Our target was complement C1q-like protein 4 from the oyster genus Saccostrea, or possibly one domain of it. The site lay mostly across beta strands, where leucine, valine and isoleucine side chains formed a nonpolar surface among polar and charged neighbours.

The target sequence: MVCMRYPILLWLALLQLYDVSGICRSFIPVAFQAEMGSDKTIASGQTWIYDKIITNVGNGYNSTTGEFFAPEKGLYLFAWSSLSDPGKQSHAGLVVNGKMMGRQGSNNINGGHKWVTAGNTIILVLQEGDHVYIKDVHDRVAELLGPWTTFSGVQLA

The starting design, a three-helix minibinder of 63 residues: SEDEMMIGALSMAIQKFKDNPHAKELVKRLKARRKAIQNGEEPEEPMNKVPKAFLEFMEKEAQ

Predicted starting complex, target first:
């Protein structure tokens, strides 16, 4: 059932007394914001799991697998960012169905005692059931700072 | 808030596509959706749907 606002109209439609297809047009866009709840070392080639959910409207983000699943075809915006300690770097790629669609690098290899933050944003058309996740661009081990390592997404249309 | 996040995301998408000739209807719909949210109104069709022409454009660009 597409619309839960009008249960009496739903009953009338089931009795074939009233057509409710044009009445129930409400759409609840999916949105999530997640971060890593602690510092993590991610093994080579593994999906980055943002295990601390801040927001997960529509439950499209799975904090166990680190994947967002598109509930319907639409226009989606994703953003991801990270922070690098002095002497460190990270390279985060956004992957859709196994294809890397965007890349972000936070390079602080020659940084003295200051931190470097970097992020990227991408806007994509997705199909129903497309899955989106983050991994290292080069399939290297990633050392990530907890709440500074973030992943979010929102359905625009 | 969730409304603020959505308004920000819509604004970024509007800016990204404002000069794209294949996205004129998309931008119009995104602007209407942002205004509805700012006014405390429920988004309606067509403002919550991606135009077919834009979907076709994006699919062609992905090839």
């Amino acid at each position: 059932m597409v619309c839960m606002r009008y249960p009496i109209l739903l009953w009338l439609a089931l009795l074939q007394l009233y057509d409710v297809s044009g009445i129930c047009r409400s759409f609840i866009p999916v949105a999530f914001q997640a971060e890593m709840g602690s510092d993590k070392t991610i093994a080579s080639g593994q999906t980055w799991i943002y295990d601390k959910i801040i927001t997960n409207v529509g439950n499209g983000y799975n904090s166990t697998t680190g994947e967002f699943f598109a509930p319907e075809k639409g226009l989606y915006l994703f953003a991801w960012s990270s922070l690098s300690d002095p002497g460190k770097q990270s390279h985060a790629g956004l992957v859709v169905n196994g294809k890397m669609m965007g890349r972000q690098g936070s390079n602080n290899i020659n940084g003295g005692h200051k931190w470097v933050t970097a992020g990227n944003t991408i806007i994509l058309v997705l199909q129903e059931g497309d899955h989106v996740y983050i991994k290292d661009v080069h399939d290297r081990v990633a050392e990530l700072l907890g709440p500074w390592t973030t992943f979010s997404g929102v359905q625009l249309a | 808030s969730e409304d603020e996040m959505m308004i920000g995301a819509l604004s970024m998408a509007i800016q990204k596509f404002k000069d794209n000739p294949h996205a004129k209807e998309l931008v119009k719909r995104l602007k209407a959706r942002r205004k509805a949210i700012q006014n405390g109104e429920e988004p309606e069709e067509p403002m919550n749907k991606v135009p077919k022409a834009f979907l076709e454009f994006m699919e062609k660009e992905a090839q």

Every structure and binding outcome here was computed from models of the two proteins together, and none was measured.

At the start, the binder's first helix laid M6, L10, M12 and F17 against target V154, L156, L77 and I123, respectively. Its second helix reached target L75 and L156, a loop placed binder V50 beside target L75, and its third helix met target K73, L75 and V125.

As for the first step, E2->L/L30->I, the variant was predicted to bind more loosely than the starting baseline. Binder E2, in the first helix, had only grazed target T55 and V57, as L30, in the second, had grazed target L156. The mutations removed a charge and moved a side-chain branch closer to the backbone. No reliable pose emerged, and such faint contacts did not explain the decline.

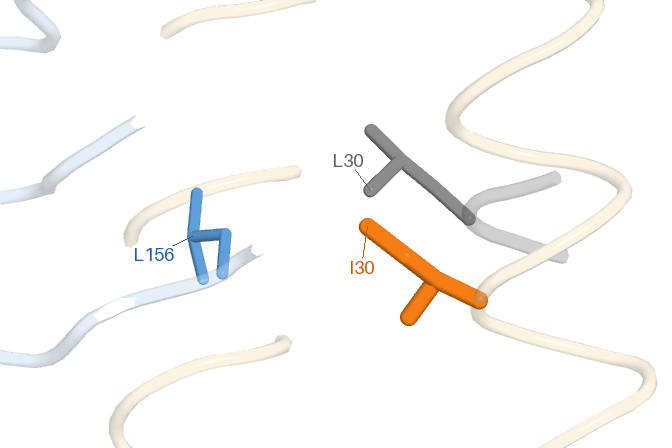
Binder L30->I near target L156, overlaid on the earlier pose, with the old side chain gray, the new one orange and the target blue. Each close-up shows one of several predicted models, with close polar atoms joined by dashes; the description keeps to bonds found in a majority of the models.

Introduce A62->Q, and what you got was a large improvement in predicted binding. Near the end of the third helix, alanine had merely brushed target K99. Glutamine packed against target M101, L124 and V125 and hydrogen-bonded to the V125 backbone. The backbones of binder Q62 and Q63 also bonded to target K99, while binder M5 left target A31. Glutamine probably helped by combining reach with an amide suited to a strand's exposed backbone. This became the baseline.

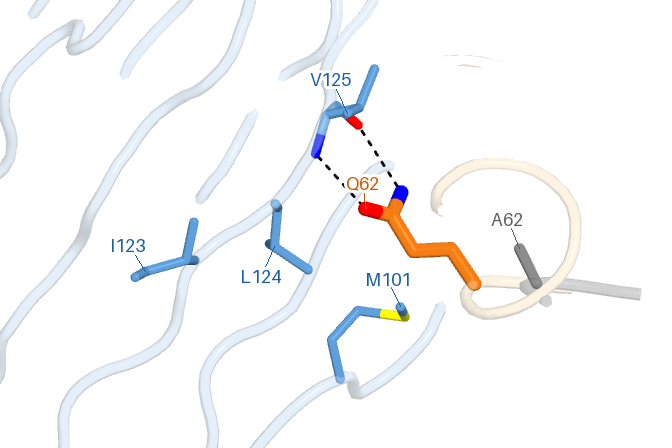
Binder A62->Q with target M101, I123, L124 and V125.

F17->A appeared to impair predicted binding severely. In the first helix, binder F17 had rested on target I123, and the alanine variant could not be placed confidently. A methyl group presumably could not replace the ring's nonpolar surface, and F17 stayed.

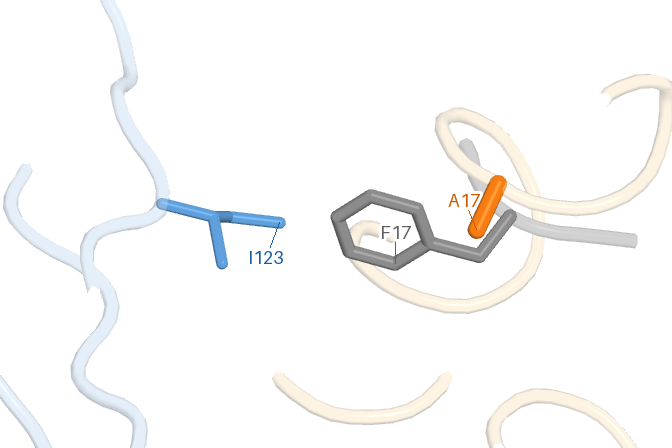
Binder F17->A beside target I123, overlaid on the earlier pose.

Relative to the baseline, E59->L made the modelled interaction much weaker. From the third helix, binder E59 had formed a salt bridge with target K73 and a hydrogen bond with target Q127. Leucine could offer neither, which may be why no dependable pose was found.

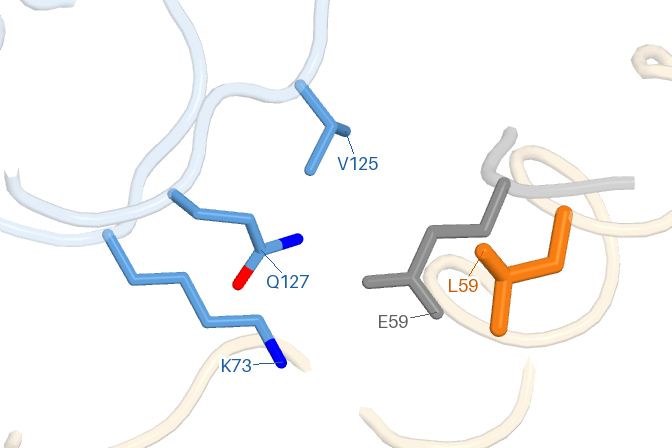
Binder E59->L with target K73, V125 and Q127, overlaid on the earlier pose.

With R33->Y, the binder was expected to hold the target far more loosely. Binder R33, in the second helix, had hydrogen-bonded to the backbone of target L156. The variant's placement was uncertain, but a rigid ring plausibly could not reach that backbone as a flexible arginine had. The baseline stood.

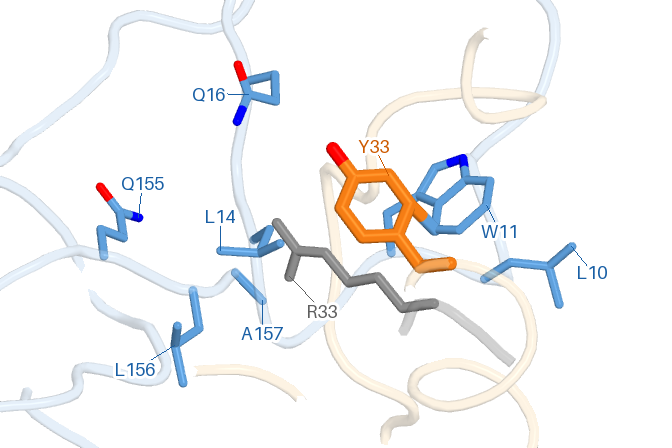
Binder R33->Y with target residues including W11, L14, Q155, L156 and A157.

Introducing M12->W/M47->E brought a steep decline in computed binding. Binder M12, in the first helix, had packed against target L77, and loop residue M47 against target F27. The pair gave no trustworthy pose. Tryptophan may have been too bulky, or glutamate too polar beside an aromatic ring, but this step could not separate them.

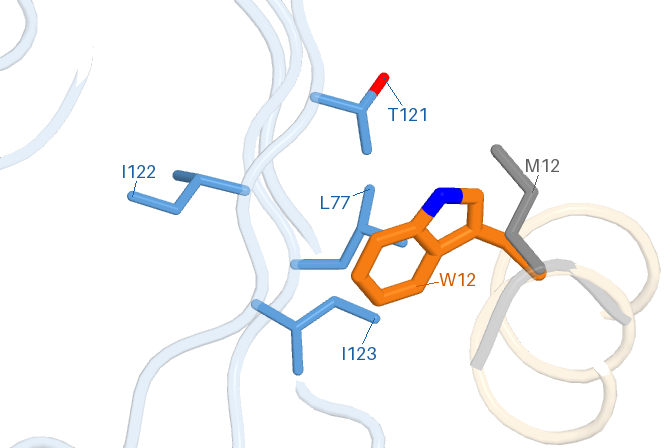
Binder M12->W with target L77, T121, I122 and I123, overlaid on the earlier pose.

N48->M/Q62->K appeared, in the models, to impair binding greatly. Binder N48, in the loop, had only skimmed target A157, whereas Q62 had both packed and hydrogen-bonded at target V125. Losing that amide was the likelier cause, though paired mutations and an unresolved pose left this unproven.

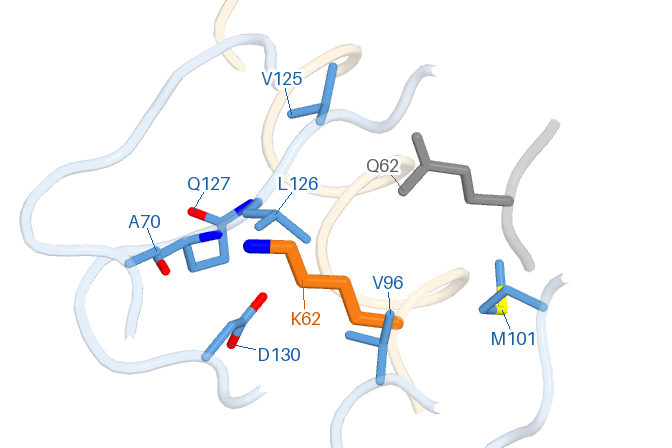
Binder Q62->K with target residues including M101, V125 and Q127, overlaid on the earlier pose.

Compared with the baseline, M12->I/V50->I made the predicted interaction stronger. Binder I12 kept the contact with target L77, while I50 retained target G74, L75 and A157 and added V125. Elsewhere, binder A9 gained target V154, binder L10 lost target L156, and binder E59 lost its salt bridge, so that bridge seemed dispensable here. The isoleucines may have fitted the nonpolar surface more closely, but neither could be credited alone. Both were carried forward.

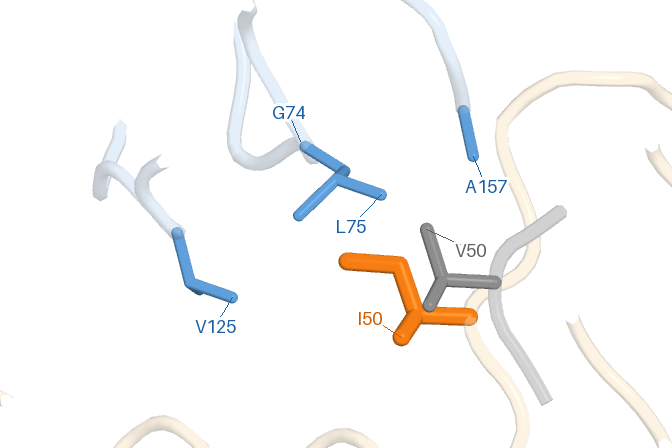
Binder V50->I with target G74, L75, V125 and A157.

As for K28->R/R33->K, both in the second helix, the binder was predicted to grip more tightly. Position 28 made no lasting target contact either way. By now binder R33 only brushed target F27, and lysine restored the hydrogen bond to the target's L156 backbone. Binder L10 also regained its packing there. That suggested lysine suited the distance, though the mutation was never isolated. The pair joined the baseline.

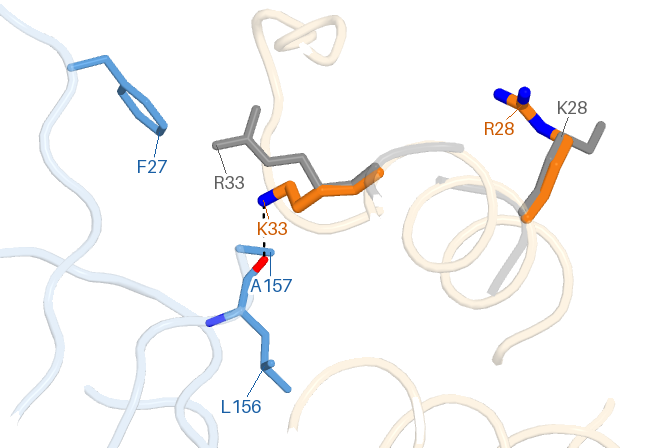
Binder K28->R/R33->K with target F27, L156 and A157.

Introduce F17->Y, and you got essentially no shift in predicted binding. Tyrosine lay on target I123 as phenylalanine had, while binder M5 gained target A31 and binder K16 lost target I123. Taken with the alanine result, this suggested that the ring mattered and the hydroxyl added little. The baseline kept F17.

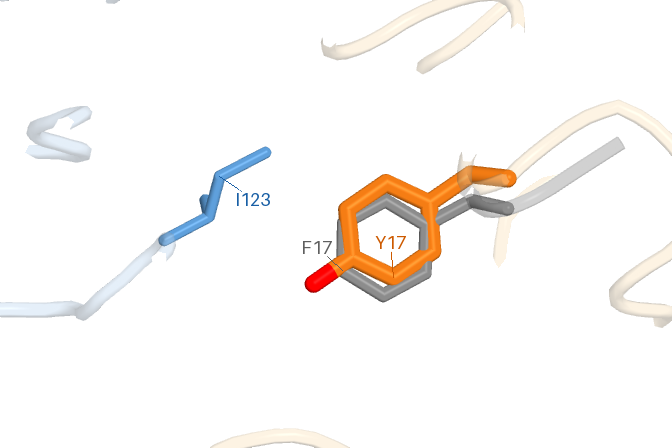
Binder F17->Y beside target I123.

A9->E/K49->Y appeared to damage modelled binding badly. Binder A9, in the first helix, had sat against target V154, while loop residue K49 had scarcely met target A157. No convincing pose remained. Forcing a larger, charged side chain against valine was a plausible cause, although the tyrosine could have contributed.

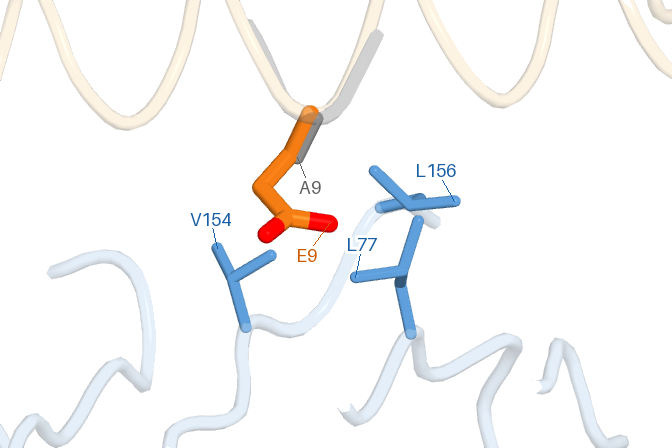
Binder A9->E with target L77, V154 and L156, overlaid on the earlier pose.

Relative to the baseline, K33->Y/L55->W made the computed interaction far weaker. Binder K33 had bonded to the target's L156 backbone, and L55, in the third helix, had packed against target K73 and V125. The variant had no reliable placement. Tyrosine at 33 had already fared poorly alone, so the tryptophan's share remained unknown.

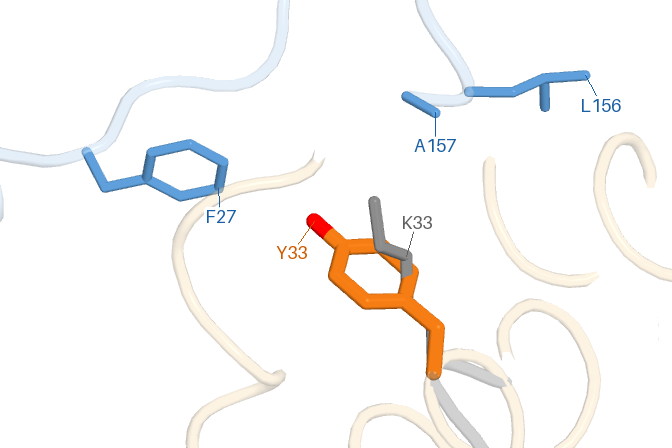
Binder K33->Y with target F27, L156 and A157, overlaid on the earlier pose.

With L30->Y/L55->A, the binder was expected to attach much more loosely. Binder Y30 packed against target L75 and L156, where leucine had hardly reached L156, but A55 gave up target K73 and V125. The lost packing may have outweighed the gain, or the ring may have carried its own cost. New contacts alone did not guarantee a better design.

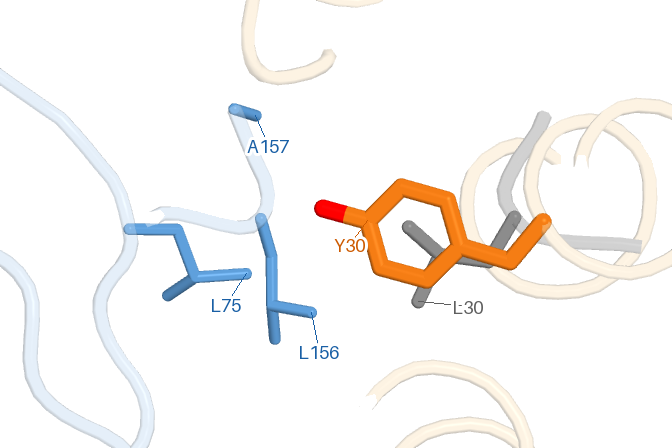
Binder L30->Y with target L75, L156 and A157.

Introducing K49->P/I50->M into the loop produced a sharp drop in predicted binding. The pose shifted: binder position 50 exchanged target G74, L75 and A157 for L14, Y18 and I23, and position 49 grazed target Y18 and D19 instead of A157. Binder E2, L26 and L55 lost target V57, L75 and K73, respectively. Proline's restricted backbone or methionine's different shape may have unseated the loop. Neither was kept.

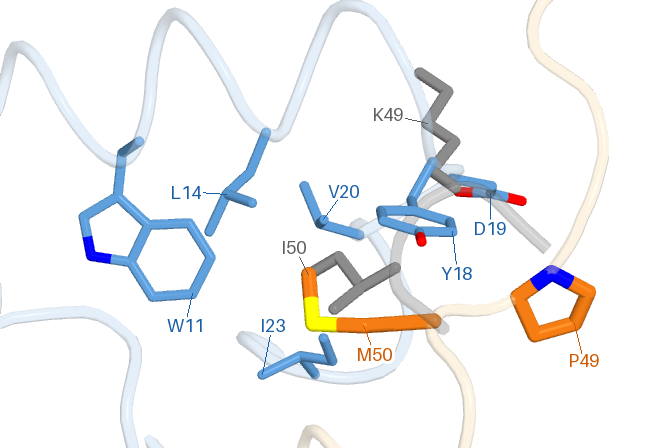
Binder K49->P/I50->M with target residues including L14, Y18, D19 and I23, with the old binder overlaid on the new pose.

L55->I/Q62->M appeared to weaken predicted binding greatly. Both original binder residues had packed against target V125, and the variant's pose was unresolved. Methionine lacked glutamine's hydrogen-bonding amide, while isoleucine brought branching that helices generally favor less than leucine's. Either could have been responsible.

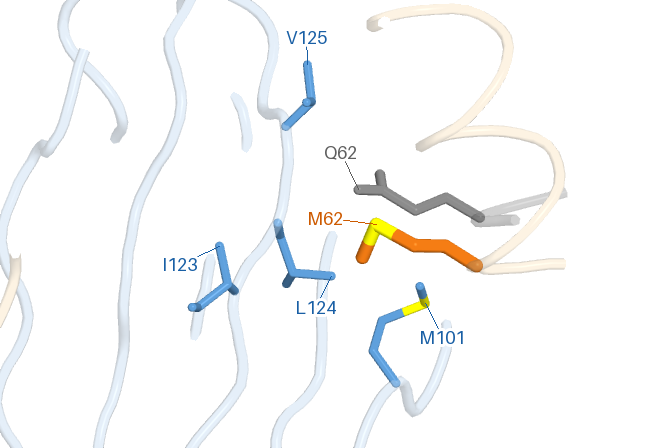
Binder Q62->M with target M101, I123, L124 and V125, overlaid on the earlier pose.

Against the baseline, E2->W/A13->M made the modelled interaction much weaker. In the first helix, binder E2 had by then settled against target V57, while A13 lightly touched target I123 and L156. Larger side chains might have crowded this face, but without a confident placement that remained a guess.

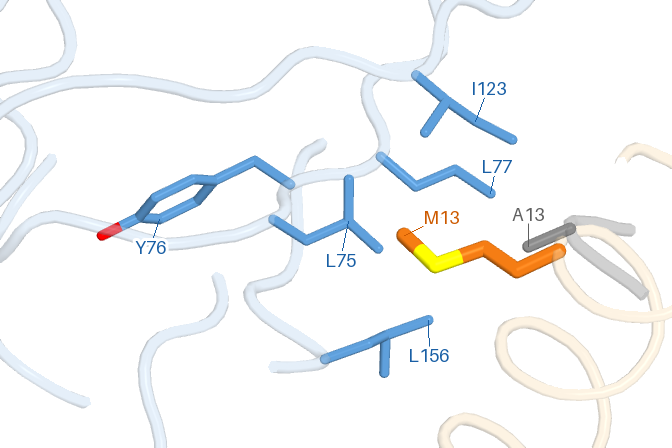
Binder A13->M with target L75, Y76, L77, I123 and L156.

As for E44->T, the variant was predicted to bind about as well as the baseline. Neither side chain at this binder loop position touched the target consistently, which fitted the neutral result. The mutation was not kept.

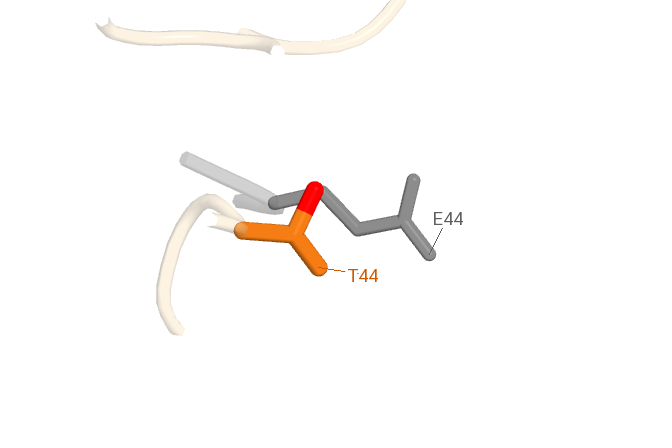
Binder E44->T, with no target residue near enough to be drawn.

The best design overall carried M12->I/K28->R/R33->K/V50->I/A62->Q. It had a confidently modelled interface and was predicted to bind far better than the start.

Its sequence: SEDEMMIGALSIAIQKFKDNPHAKELVRRLKAKRKAIQNGEEPEEPMNKIPKAFLEFMEKEQQ

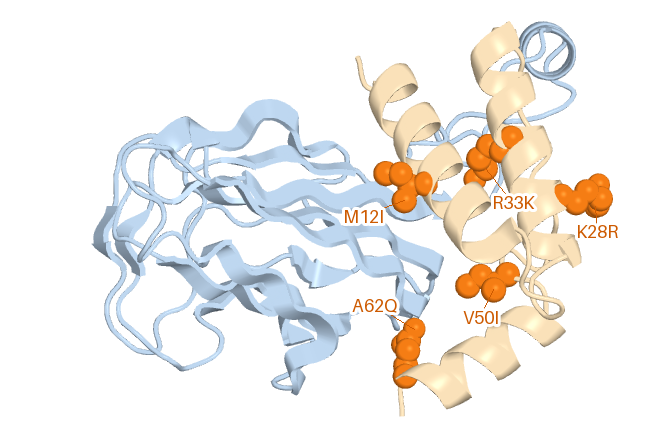
The whole final complex, with the target pale blue, the binder pale orange and side chains changed from the start as orange spheres.

So what did this target want? The predictions favored nonpolar packing across its strands: binder I12 on target L77, an aromatic ring at binder 17 on target I123, binder L26, I50 and F54 around target L75, and binder L55 and M58 on target V125. Binder M6, A9 and L10 covered target V154 and L156. They also favored polar side chains able to reach the target's backbone, most clearly glutamine at binder 62 and, less directly, lysine at 33.

The predictions argued against alanine at binder 17, tyrosine at 33 and leucine in place of E59. With less certainty, because the mutations came in pairs, they also discouraged charge at binder 9, extra bulk at 12 or 13, reshaping the loop at 49 and 50 with proline and methionine, and replacing L55 or Q62.